User: The target is the bacterial SCP orthologue domain-containing protein from Actinospica acidithermotolerans.

Target sequence: MDRKELAAAVRESVRAFAQKVPGRSVELRVPPFVAVQCVEGPRHTRGTPPNIVETDAATWLALADGSLVWADAIADGRVRASGPRSDLSAFLPL

Starting antibody Fv: VH: QVQLQQSGAELVRPGTSVKMSCKAAGYTFTNYDLGWIKQRPGHGLEWIGDIFPAFGIANYNEKFKVKATLTADTSSVTAYMQLSSLTSEDSAIYYCTRLAMSEDDYWGQGTLVTVSA VL: DIVMTQSPSSLAMSVGQKVTLSCKSSQSLPDSENEPVLFAWYQQKPGQSPKMLVYFVSRRASGVPDRFIGSGSGTDFTLTISSVQAEDLADYFCQQSSDDTVTFGAGTKLELK

Predicted starting complex, target first:
């Protein structure tokens, strides 16, 4: 898999997640490829993001295809999730 | 705490190659892209490319595609950049960086390369 | 490639002054309702590595004082320093990463008058 294929896979799956779970209460970040707003709830309009989920490309793709379970990713420190709405386990795998 | 420690200054001759290193600490090396930036006086900052260590996959600025080779060694937690066919235009400070999509970014201290006839 | 053009190239200031730095992109940066614009501002003090001040156009990085205010959209982006301090003497660079390449502006040098 080359770098462009990796970028496309990450962007497509993150965008698919945002379409499946639309909203503006959580910022899902997969650096350096993409960030989206997702999950229903109060929209944050001030500087500090209230709910953030950040992870790497390999971890995200594994969560999306179901080969990695959310609870394990959190326990292993592979996902940084902060804020009361940042638990995405109910919406994964895609 | 995240640290990126770069190798020391290099004084090299035209036409040779140089390989510099960027040793990471304080985070999971395989989880983040590592970028390389060139800085010459008067030319600002130029992105050379980046590498994703988990897959060993690099992306290059077309300008540097022949000049630079990016690699990563996950066992030593170190990224490398090799510059080939050196000319005086390659004299610069080279940074490794974990360019952020979040509130924190991390940069190495830079490696000065001087290409002198 | 997206070219980032900064102005002014240099600027002399006195402590307490409001300073506005401009960065223009050669084409509109992608801006969708649910995806942040991938645009950042960096500061580089003499003898130091660059440091991010602002990401996603307007969000301050960790530890960055409130006097640094990023704004803009489309092709026009600004960094405002509401009340310049002596420690703000530095070069400032804008950066975009929205098309699988990363490009920086040539920089604005901020000098103490």

Every structure and binding outcome here comes from computation, not measurement. Numbering is sequential along each chain, with H: marking heavy-chain residues, L: light-chain residues and no prefix the target's.

What do H:N31A and L:P36K do in round 1?

Reply: They are predicted to be advantageous, and this becomes the running best. In CDR-L1, L:P36 rested against A35. The lysine keeps that contact, hydrogen-bonds to A35 backbone to backbone, packs against Q37 and forms a salt bridge with E27. Unlike proline, it has a backbone NH to donate, which may help. H:A31 only grazes D56, where the asparagine packed. Neither edit can be credited separately.

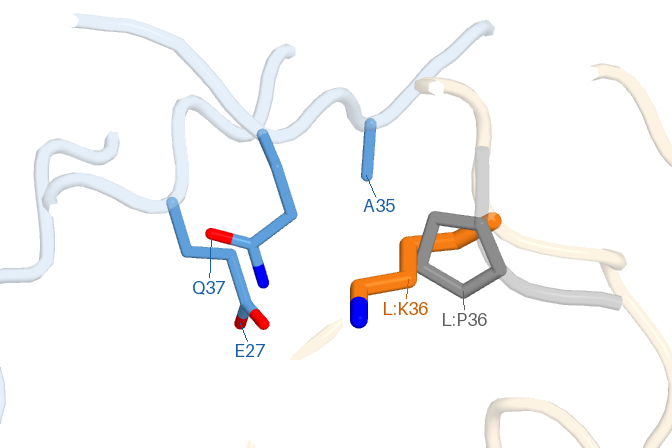
L:P36K beside E27, A35 and Q37, with the old side chain gray, the new one orange and target residues blue. Only one of the repeated predictions is pictured each time, with dashes for its possible hydrogen bonds; the description keeps to bonds found in a majority of the models.

User: Round 2 adds H:F52Y, H:L99F and L:L38F. What happens?

Reply: The design is predicted to bind much worse. H:Y52 turns packing against D56 into a hydrogen bond and also bonds to the A57 and A58 backbone, while L:F38 settles against P32, F33 and V34. But H:F99 loosens the contact with P32, and H:M101 loses R29 and V34. The added bulk may displace CDR-H3.

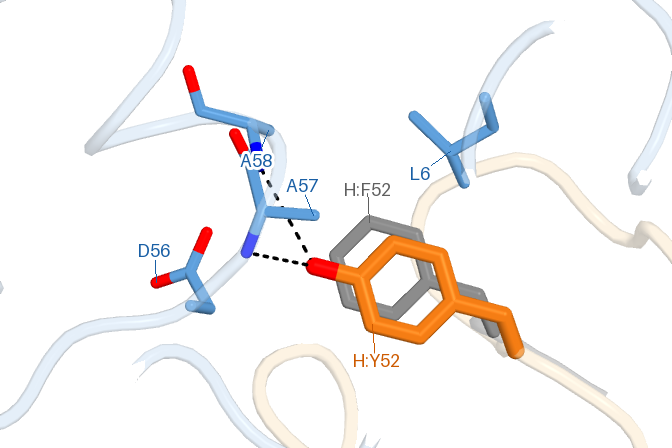
H:F52Y with L6, D56, A57 and A58.

User: And L:Y55E alone in round 3?

Reply: It is predicted to be severely damaging, and no reliable pose emerges. This framework tyrosine only brushed R29, so its contacts don't explain the result. Its ring might support the neighboring loops.

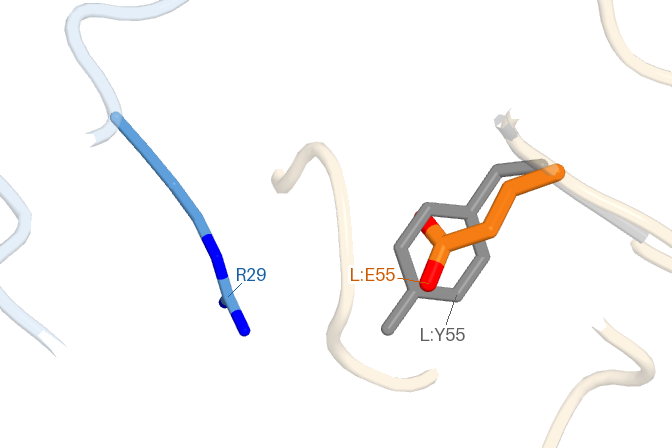
L:Y55E near R29.

User: How about H:A31S, H:N59D and L:R59S in round 4?

Reply: Predicted binding is far worse. H:S31 still skims D56, and H:D59 lies against R3 as the asparagine did, gaining no salt bridge. In CDR-L2, L:S59 gives up the arginine's salt bridge to E27, a plausible cost. H:L99 also slips off P32.

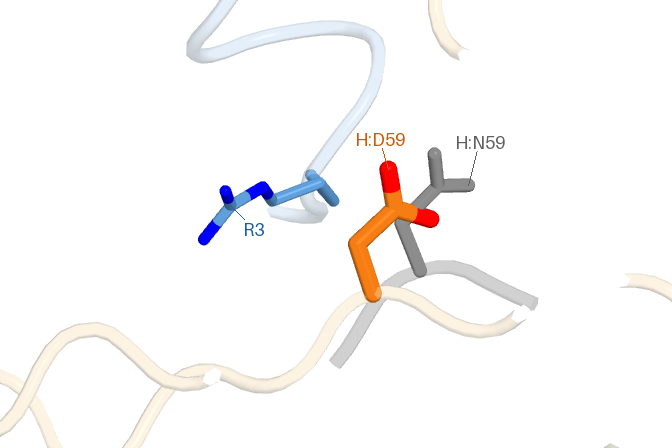
H:N59D beside R3.

User: Round 5 tries H:F52S, H:A58T and L:V102I. How do they fare?

Reply: The trio is predicted to bind better and joins the running best. H:S52 abandons the phenylalanine's packing against D56, position H:58 still only grazes R3, and L:102 still makes no lasting contact. Elsewhere, H:Y32 now packs against E54. Removing a ring might let CDR-H1 settle, though the edits aren't separated.

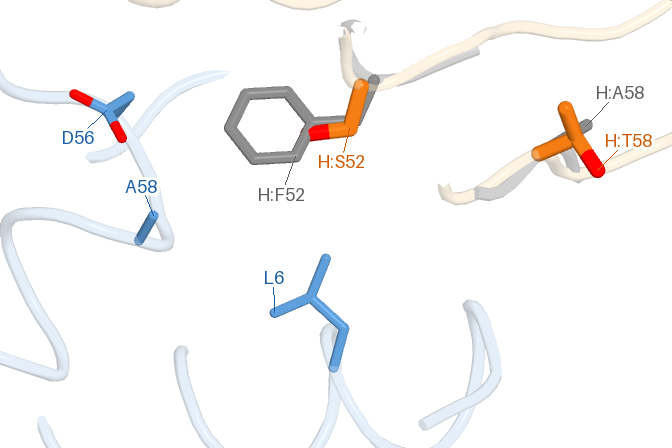
H:F52S and H:A58T with L6, D56 and A58.

User: What about H:F55I, H:M101Y and L:L38F in round 6?

Reply: They are predicted to be heavily damaging. H:M101 lay along R29 and P31 through V34, hydrogen-bonding to the R29 backbone. Tyrosine keeps only P31 and P32, suggesting that a flexible chain follows this surface better than a ring. H:I55 retains A58 and L:F38 spreads over P31 through A35, but H:Y32 and H:L99 lose their packing.

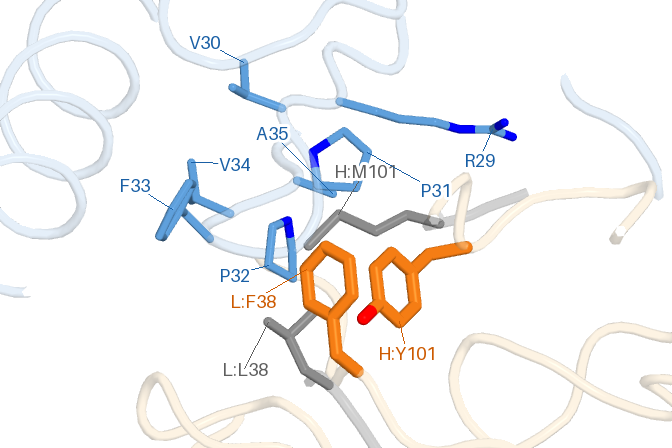
H:M101Y and L:L38F with R29 through A35.

User: Round 7 combines H:A31S, L:E33K and L:L38Y. What is the outcome?

Reply: This variant is predicted to bind far worse, with no dependable pose to inspect. L:E33 formed a salt bridge with R24, so lysine could bring repulsion instead. Tyrosine may also crowd the spot where L:L38 lightly met P32 through V34.

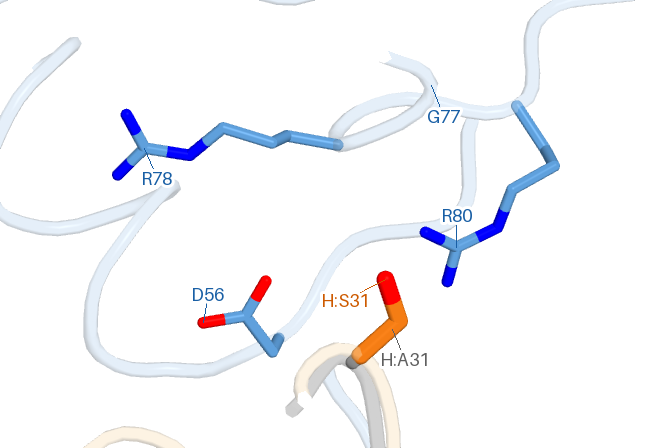
H:A31S laid onto the earlier design's pose, near D56, G77, R78 and R80.

User: And L:E33Y, L:R59S and L:D100Y in round 8?

Reply: Together they are predicted to be very damaging. Their salt bridges to R24, E27 and R11, respectively, all disappear. L:Y33 leans on R24, and L:Y100 keeps a backbone hydrogen bond to R3 while packing against K4 and A7. That packing apparently cannot replace the charge pairs.

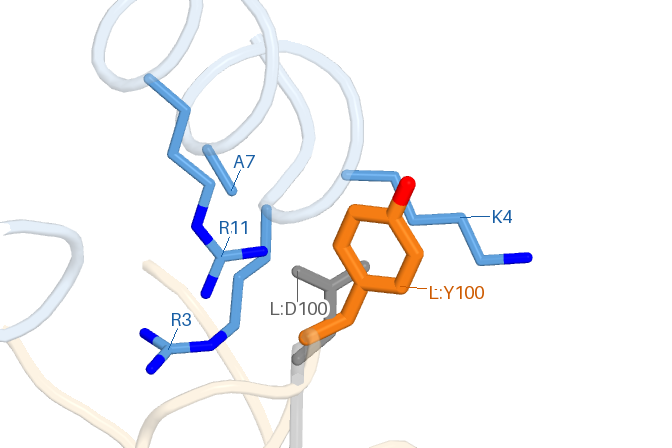
L:D100Y with R3, K4, A7 and R11.

User: What do H:D33A and L:F56T do in round 9?

Reply: The pair is predicted to bind much worse. H:D33 sat against P32 and L:F56 against A35, and both smaller replacements lose touch with the target. H:Y32 also loses a hydrogen bond to E54. Shortening these side chains probably leaves gaps.

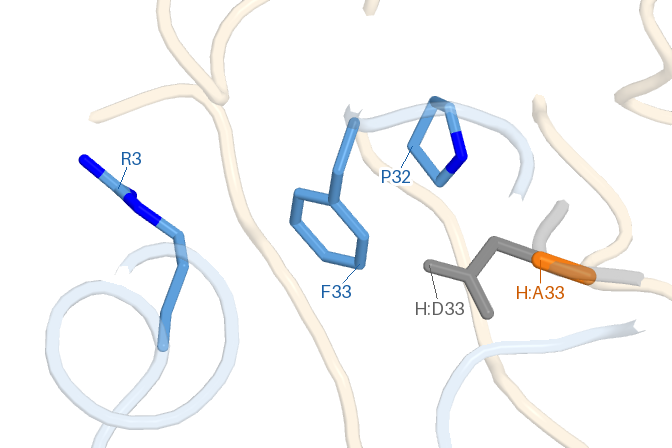
H:D33A with R3, P32 and F33.

User: Round 10 brings H:Y32E, H:F55V and H:I57W. How does that go?

Reply: The prediction is much worse binding. H:Y32 packed against P31, E54 and R80, hydrogen-bonding to the last two. Glutamate forms a salt bridge with R80 but sits near the like-charged E54, whereas a neutral hydroxyl can suit both. H:V55 stays on A58, and H:W57 trades R3 for L6, A58 and L61.

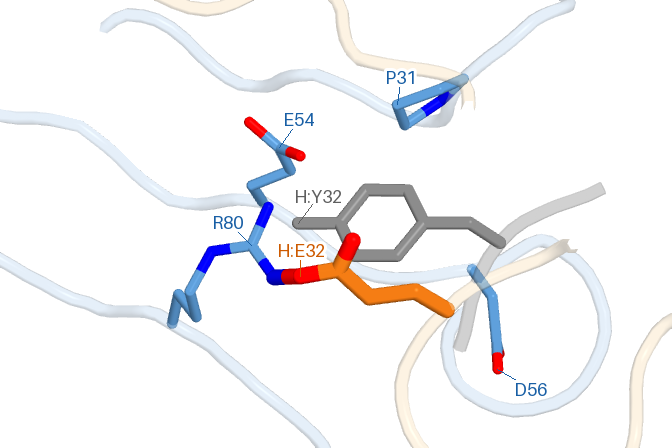
H:Y32E with P31, E54, D56 and R80.

User: What of H:Y32W, H:L99F and L:R59Y in round 11?

Reply: This set is predicted to be strongly damaging. H:W32 packs against E54 and T55 but lacks the tyrosine's hydrogen bonds, and H:F99 only skims P32, which leucine packed against. L:Y59 reaches E27 with a hydrogen bond instead of a salt bridge. Any of these could contribute.

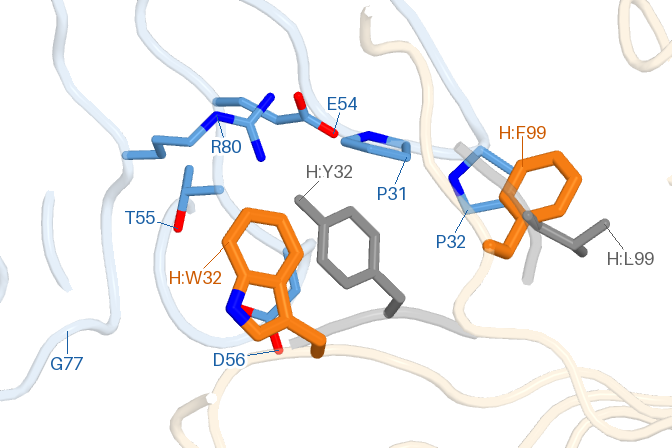
H:Y32W and H:L99F with P31, P32, E54, T55 and R80.

User: And L:R59I by itself in round 12?

Reply: It is predicted to bind far worse. Arginine paired with E27 and packed against P49, while isoleucine holds neither. L:K36 gains packing against E27 without making up the loss. The arginine therefore seems valuable despite sitting near the positive R29.

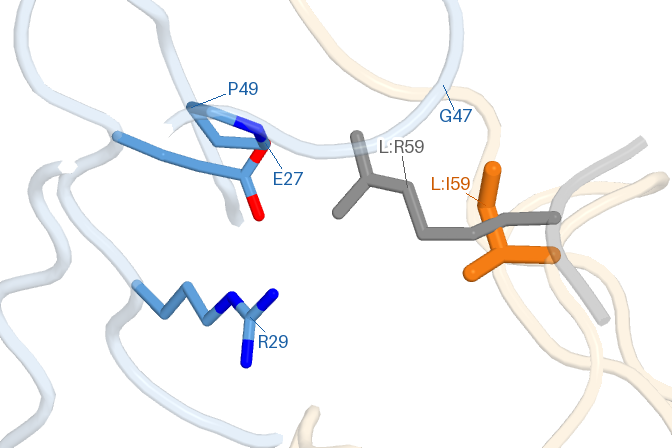
L:R59I with E27, R29, G47 and P49.

User: How do H:D50Q, L:E35M and L:R59H fare in round 13?

Reply: Binding is predicted to be much worse. H:Q50 exchanges a salt bridge with R3 for packing against P32. L:M35 keeps V36 but loses V34 and the salt bridge to R15, and L:H59 no longer reaches E27. Lost charge pairing is the likely common thread.

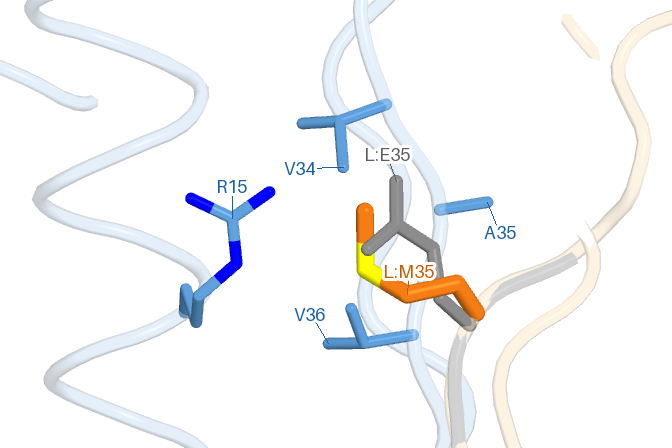
L:E35M with R15, V34, A35 and V36.

User: What happens with H:M101P and L:E33K in round 14?

Reply: They are predicted to be severely damaging, leaving no trustworthy pose. Proline could restrict CDR-H3 and cannot match methionine's reach across R29 and P31 through V34. Lysine again reverses the charge that paired with R24. Either might be responsible.

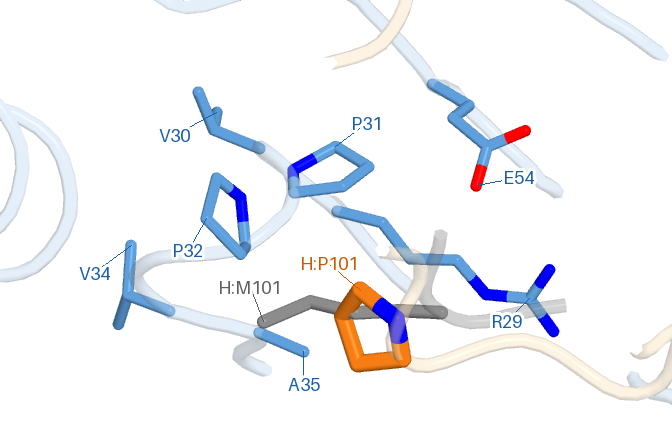
H:M101P with R29, P31, P32 and V34.

User: And H:E103L with L:R59I in round 15?

Reply: This design is predicted to bind far worse. H:L103 loses glutamate's salt bridge to R29 and hydrogen bond to T48, L:I59 again leaves E27, and H:M101 loses its bond to the R29 backbone. Since L:R59I does heavy damage alone, the share due to H:E103L is unclear.

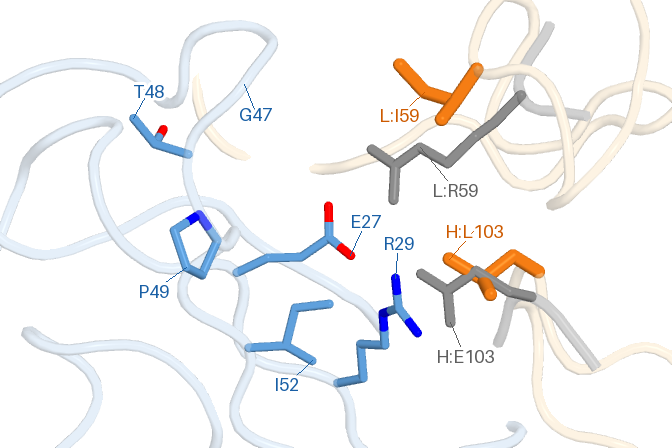
L:R59I and H:E103L with E27, R29, T48 and P49.

User: What does H:A31S do alone in round 16?

Reply: It is predicted to be advantageous and becomes the running best. Serine grazes D56 and R80 just as alanine did, so the contacts don't explain the gain, though a hydroxyl may suit these polar neighbors. The losses in rounds 4 and 7 probably came from its companion edits.

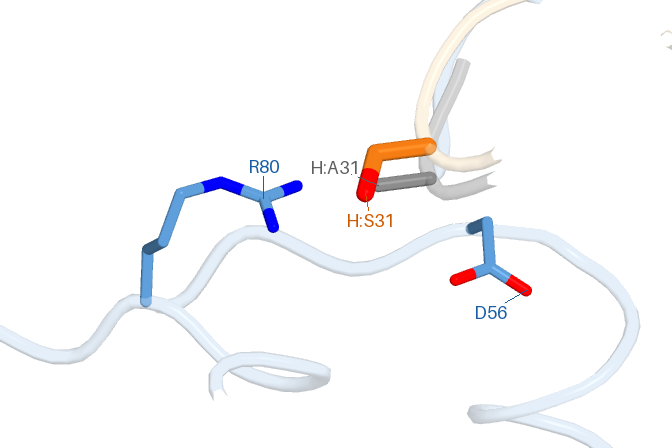
H:A31S beside D56 and R80.

User: Which design is best overall?

Reply: The round 16 design, which is predicted to bind far better than the start, with a confidently modelled interface. It carries H:N31S, H:F52S, H:A58T, L:P36K and L:V102I.

Final sequence: VH: QVQLQQSGAELVRPGTSVKMSCKAAGYTFTSYDLGWIKQRPGHGLEWIGDISPAFGITNYNEKFKVKATLTADTSSVTAYMQLSSLTSEDSAIYYCTRLAMSEDDYWGQGTLVTVSA VL: DIVMTQSPSSLAMSVGQKVTLSCKSSQSLPDSENEKVLFAWYQQKPGQSPKMLVYFVSRRASGVPDRFIGSGSGTDFTLTISSVQAEDLADYFCQQSSDDTITFGAGTKLELK

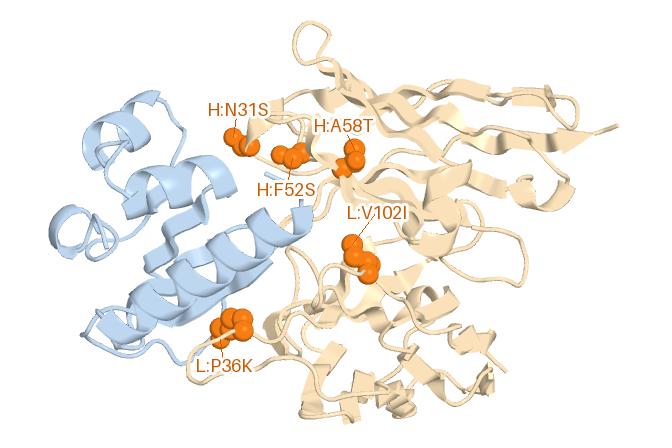
The whole final complex, with the target pale blue, the binder pale orange and side chains that differ from the start as orange spheres.

User: What does this target want from a binder?

Reply: The predictions favor a snug nonpolar center surrounded by complementary charges. At the center, flexible H:M101 covers P31 through V34, with H:L99 and H:D33 against P32 and the L:F56 ring on A35. L:N34 and L:K36 pair their backbones with the strand at Q37 and A35.

Around that, the favored designs keep acids at H:D50, H:E103, L:E35 and L:D100, facing R3, R29, R15 and R11, and the long, positive L:R59 facing E27. They have tyrosine at H:32 to hydrogen-bond with E54 and R80, and small serines at H:31 and H:52.

The predictions disfavor replacing L:R59 or the framework's L:Y55, both costly as single edits. With less certainty, since these edits came in groups, they also disfavor removing the acids, reversing the charge of L:E33 near R24, and putting aromatic rings at H:99, H:101 or L:38.